The surface this binder covers is a helix near the start of the target chain, together with a neighboring loop and the strands beside it. The target is a DUF4258 domain-containing protein from Nitrospirota, and the binder is an 89-residue helical miniprotein.

Target: MKPIRFSDHAKLQMVLRGAKEEEVTITIRSGKWEAAKMGKLQTKHQFDFNKASLTNKIFYKYKTIEPVFADESNEIVVVTVKVYYSNEEVKL

Starting binder: QKYYKEDEDDERRYRYLVENFLEDPERMRILLRAVSKFLPKRKDSKRAEELKKLIMKLLKGGIGDEEILRKFLKVLIRILDEYDFEEEQ

All structures and binding effects here are computed, and would take experiments to confirm. Every substitution is in the binder, and each mutant is compared with the baseline, the best design up to that point.

Q: Tyr16 packs on the target's Thr55, Asn56 and Lys57, Ala34 on its Leu12, and Leu80 on its His9, Leu12 and Gln13. True or false: Y16N/A34R/L80A makes a weaker binder?

A: False; it is predicted to be stronger and becomes the baseline. Asn16 only grazes the loop, but Arg34 lies across the target's Lys11, Leu12 and Val15 and hydrogen-bonds to the Lys11 backbone. The backbone of Ala80 and the binder's Asp81 both bond to target Gln13. Arginine's reach may help, though the three substitutions cannot be separated.

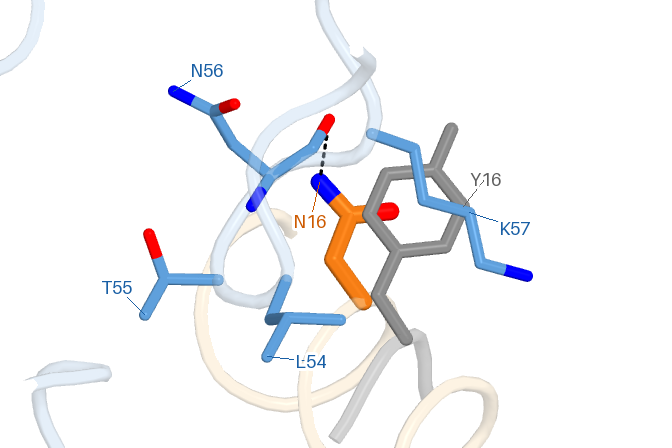
Y16N beside target residues Leu54 to Lys57, with the old side chain gray, the new one orange and the target blue. The close-ups each come from a single predicted structure, whose polar contacts are dashed; a bond that most other predictions lack is treated as absent in the text.

Q: Arg27, in the second helix, hydrogen-bonds to the backbone of target Val15 and packs on target Leu54. Any benefit from R27V?

A: None; it is a large predicted liability, and no reliable complex emerges. Valine is short and has no side-chain donor, so it presumably cannot bridge the target's helix and loop.

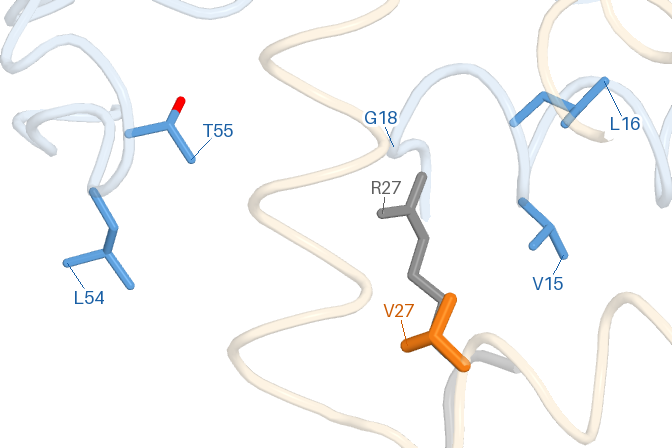
R27V with target Val15, Leu16 and Leu54.

Q: Glu19 and Glu88 form salt bridges with the target's Lys57 and Lys82, while Arg34 holds its Lys11 backbone. Would E19Q/R34H/E88N tighten or loosen the grip?

A: Loosen it sharply, in the model. Both salt bridges go. His34 still packs on target Lys11 and Leu12 but makes no backbone bond, and the binder's Arg27 loses its own. Any of these losses could contribute.

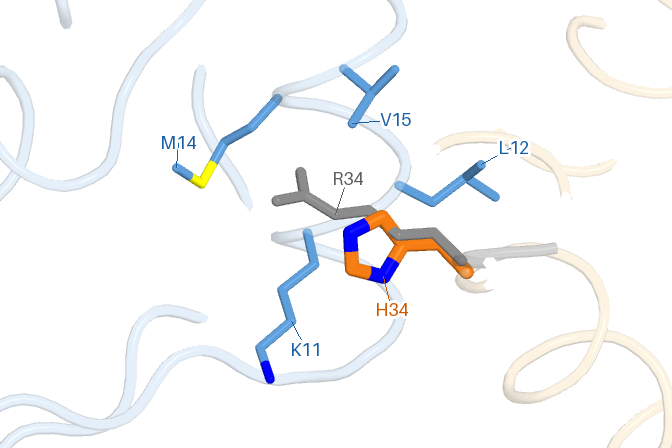
R34H with target Lys11, Leu12 and Val15.

Q: Asn20 packs on target Leu54 and bonds to its backbone, while Arg78 has no lasting contact. What does N20S/R78H do to affinity?

A: It raises predicted affinity, and both substitutions are kept. Ser20 retains the packing without the hydrogen bond, and His78 stays clear of the target. The contacts do not explain the gain.

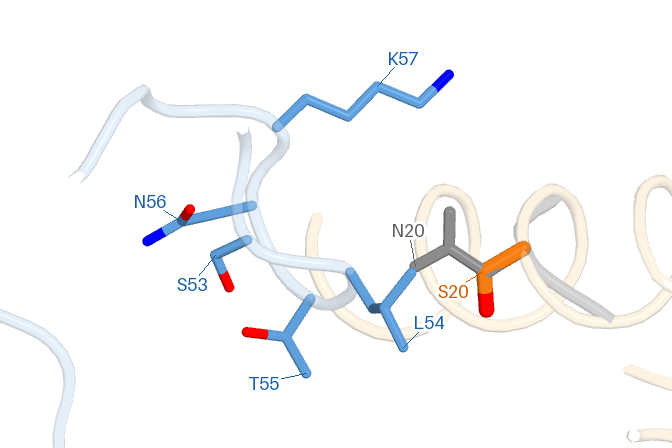
N20S with target residues Ser53 to Lys57.

Q: Ile30 rests on target Val15, and Lys37 brushes target Asp8. Is it correct that I30W/K37Y outperforms the baseline?

A: Incorrect; it is predicted to underperform badly, with no dependable binding arrangement. Two large rings may crowd the target helix, but either could be responsible.

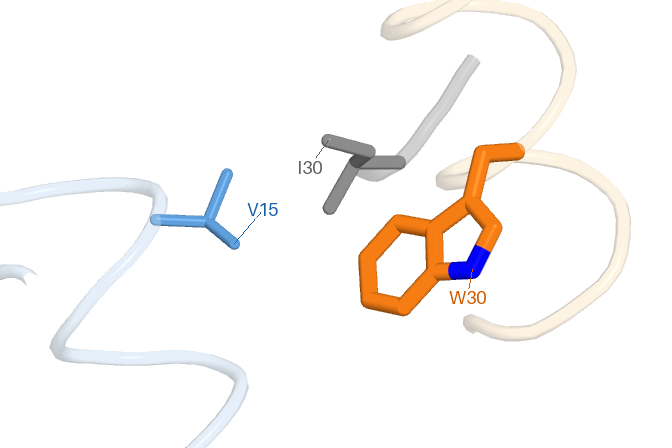
I30W with target Val15.

Q: Tyr83 packs on target His9, and Glu88 pairs with target Lys82. True or false: Y83I/E88P weakens binding?

A: False; predicted binding barely shifts, and the baseline stands. Ile83 still packs on His9, while Pro88 gives up the salt bridge, suggesting that this charge pair near the binder's tip is dispensable.

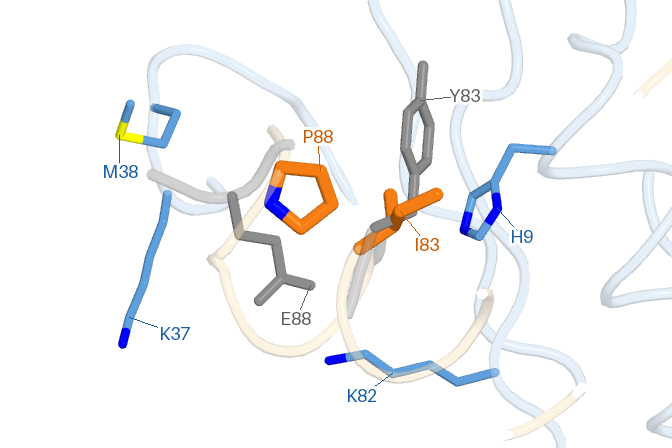
Y83I/E88P with target His9, Lys37, Met38 and Lys82.

Q: Ile30 and Arg34 both lie on target Val15, Arg34 also holds target Lys11 and Leu12, and the loop residue Arg42 has no regular partner. Does I30L/R34L/R42H bring any benefit?

A: No, it carries a heavy predicted cost. Both leucines pack on Val15, but Leu34 cannot make arginine's hydrogen bond and leaves Leu12. The binder's Asp81 and Asp84 also lose hydrogen bonds. Hydrophobic contact alone may be insufficient at position 34.

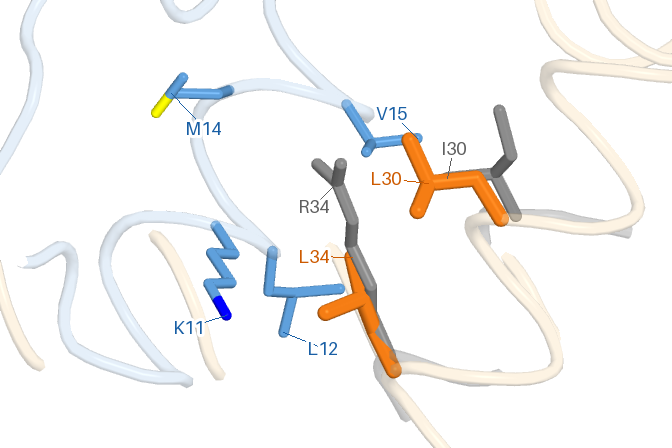
I30L/R34L with target Lys11, Leu12 and Val15.

Q: Take Arg34, bonded to the target's Lys11 backbone, and Glu88, paired with its Lys82. Would R34K/E88F tighten or loosen the grip?

A: It is expected to loosen it greatly, and the model finds no convincing placement. Lysine keeps the charge but lacks arginine's broad, flat hydrogen-bonding group. That may matter, although Phe88 could also be at fault.

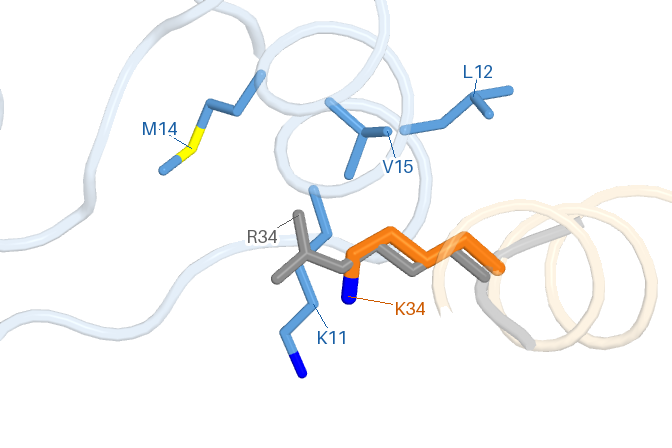
R34K with target Lys11, Leu12 and Val15.

Q: Leu17 skims the target's Leu16, Leu54 and Thr55, Glu87 packs on its Val79, and Glu88 pairs with its Lys82. What does L17V/E87A/E88A do to affinity?

A: It reduces predicted affinity steeply, leaving no trustworthy complex. Since the Glu88 salt bridge seemed dispensable earlier, suspicion falls on losing both acids together, or on valine, which is less suited to a helix than leucine.

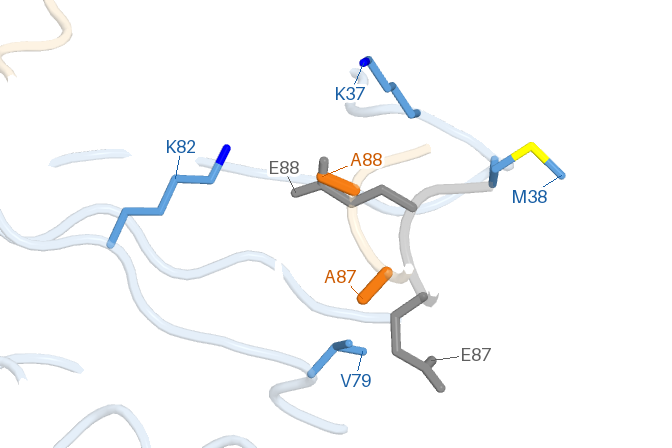
E87A/E88A overlaid on the earlier design's pose, with target Val79 and Lys82.

Q: In the fourth helix, Leu76 packs on the target's Leu12 and Leu16, and the Ala80 backbone bonds to its Gln13. Is it correct that L76A/A80P beats the baseline?

A: Incorrect; it falls far behind in the prediction. The binder shifts, both new residues make only glancing contact, and its Asp81, Tyr83 and Asp84 lose interactions with target Gln13 or His9. Alanine removes hydrophobic bulk, and proline probably distorts the helix.

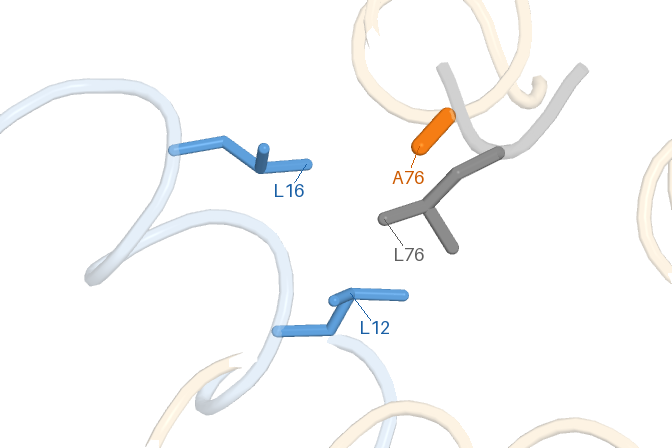
L76A with target Leu12 and Leu16.

Q: Glu19, in the first helix, now packs against target Lys57. True or false: E19P makes a weaker binder?

A: True; it is predicted to be much weaker. Pro19 loses that contact, and the binder's Ile30 comes off target Val15. Proline lacks the backbone NH that a helix uses, so the damage may be structural as well as a matter of lost charge.

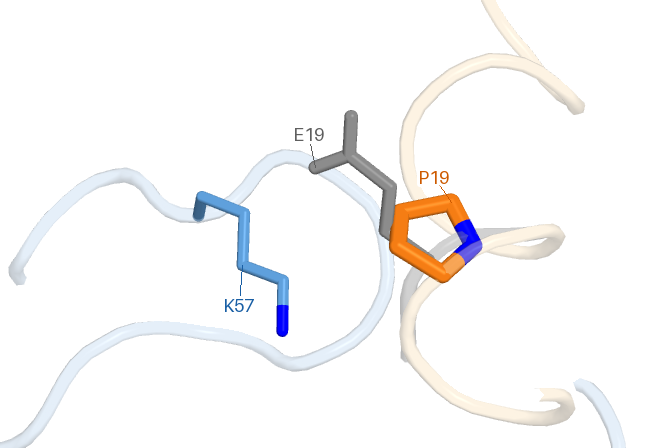
E19P with target Lys57.

Q: Phe38 packs on the target's His9 and Leu12. Is anything gained from F38L?

A: No predicted benefit and no harm, so Phe38 stays. Leu38 covers both residues and target Asp8 too, suggesting that a sizable hydrophobic side chain suffices without a ring.

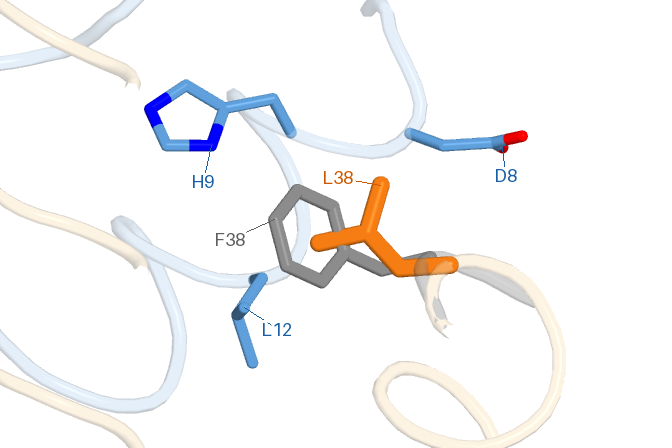
F38L with target Asp8, His9 and Leu12.

Q: Asn16 touches the target's Lys57, Arg34 bonds to its Lys11 backbone, and Leu76 covers its Leu12 and Leu16. Would N16Q/R34E/L76K tighten or loosen the grip?

A: Loosen it severely, by prediction, with no credible docking. Glutamate cannot donate to a backbone carbonyl, and lysine brings charge to a greasy patch. Both are plausible causes.

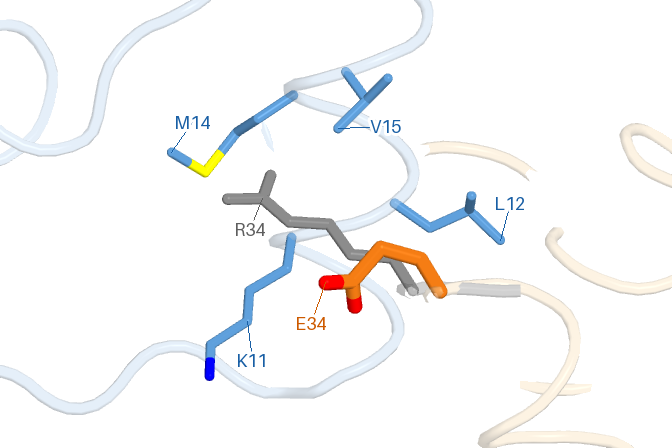
R34E with target Lys11, Leu12 and Val15.

Q: Asp84 hydrogen-bonds to the target's His9, Gln13 and Thr80 and forms a salt bridge with its Arg17. What does just one more methylene, D84E, do to affinity?

A: It raises the computed affinity, making this the baseline. Glu84 keeps all the same partners, though the binder's Ala80 and Glu87 each drop a contact. Perhaps the longer acid reaches this polar cluster with less strain, and glutamate also suits helices better.

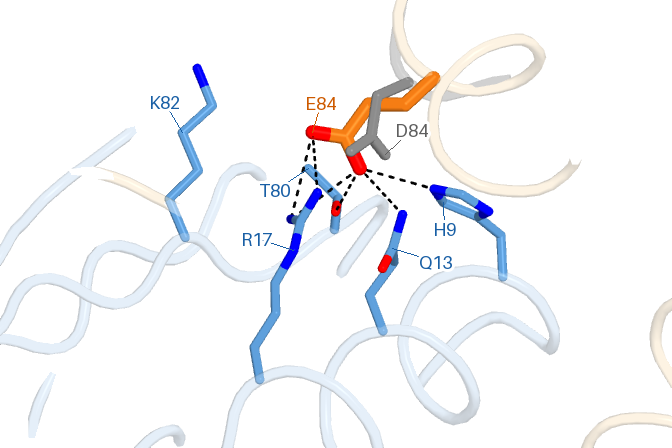
D84E with target His9, Gln13, Arg17 and Thr80.

Q: Phe21 packs on target Leu16. Is it correct that F21L outperforms the baseline?

A: Incorrect; it is predicted to bind far less well. Leu21 makes no stable contact, and the binder's Ile30 loses target Val15. Here the ring seems necessary to reach the target and perhaps to brace nearby side chains.

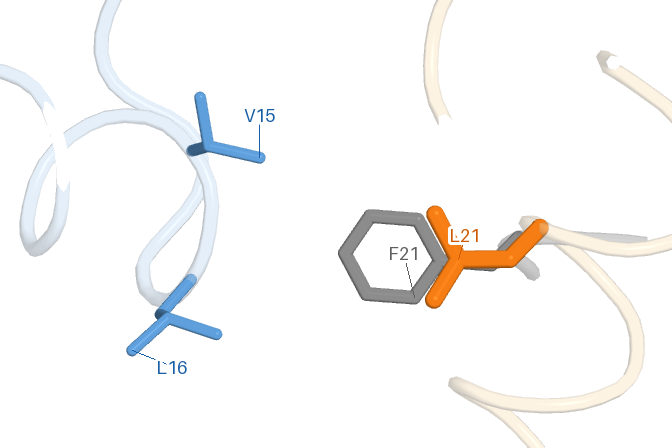
F21L with target Val15 and Leu16.

Q: Val35 and Lys37 only graze the target's Leu12 and Asp8, respectively, and Glu67 has no consistent contact. True or false: V35A/K37A/E67K weakens binding?

A: False; the mutant is predicted to bind more strongly and is adopted. The alanines remain marginal and Lys67 stays off the interface. The binder's Phe21 gains target Val15, while its Leu31 and Leu76 each lose a contact. Alanine may steady the helix, but the contacts give no clear explanation.

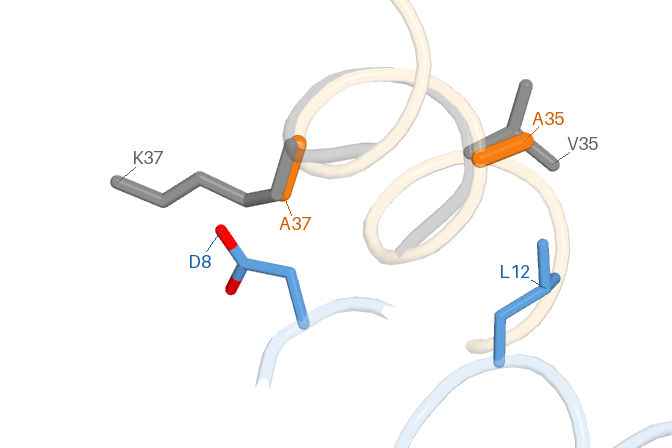
V35A/K37A with target Asp8 and Leu12.

The best design overall carries Y16N/N20S/A34R/V35A/K37A/E67K/R78H/L80A/D84E. It is predicted to bind far better than the start, with a confidently modelled interface.

Final binder: QKYYKEDEDDERRYRNLVESFLEDPERMRILLRRASAFLPKRKDSKRAEELKKLIMKLLKGGIGDEKILRKFLKVLIHIADEYEFEEEQ

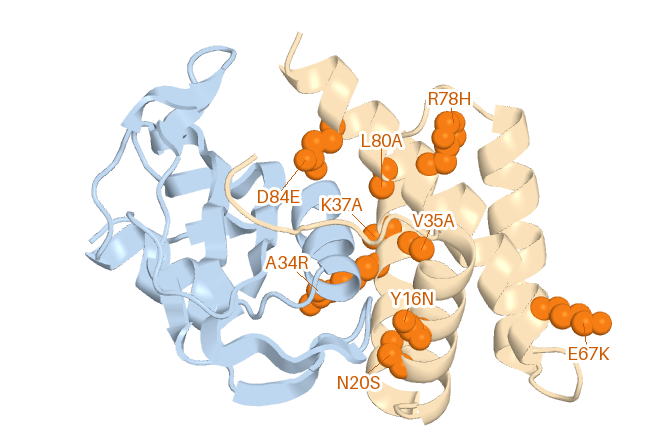
The final complex, with the target pale blue, the binder pale orange and side chains that differ from the start as orange spheres.

So what does this target want? The predictions favor hydrophobic cover for its Leu12, Val15 and Leu16, supplied by the binder's Phe21, Ile30, Leu31, Phe38, Leu76 and Ile77. Position 21 prefers the ring, whereas 38 tolerates leucine. They favor arginines at binder positions 27 and 34 that lie along the target helix and bond to its backbone, although only 27 was tested alone. The target's polar cluster of His9, Gln13, Arg17 and Thr80 is best met by glutamate at binder position 84, supported by Asp81.

Small side chains are accommodated at binder positions 20, 35, 37 and 80, and the salt bridge at 88 appears optional. The predictions argue against replacing either arginine, shrinking Phe21 or putting proline within the contacting helices. On the less certain evidence of combined substitutions, they also disfavor bulky rings at 30 and 37 and a small or charged residue at 76.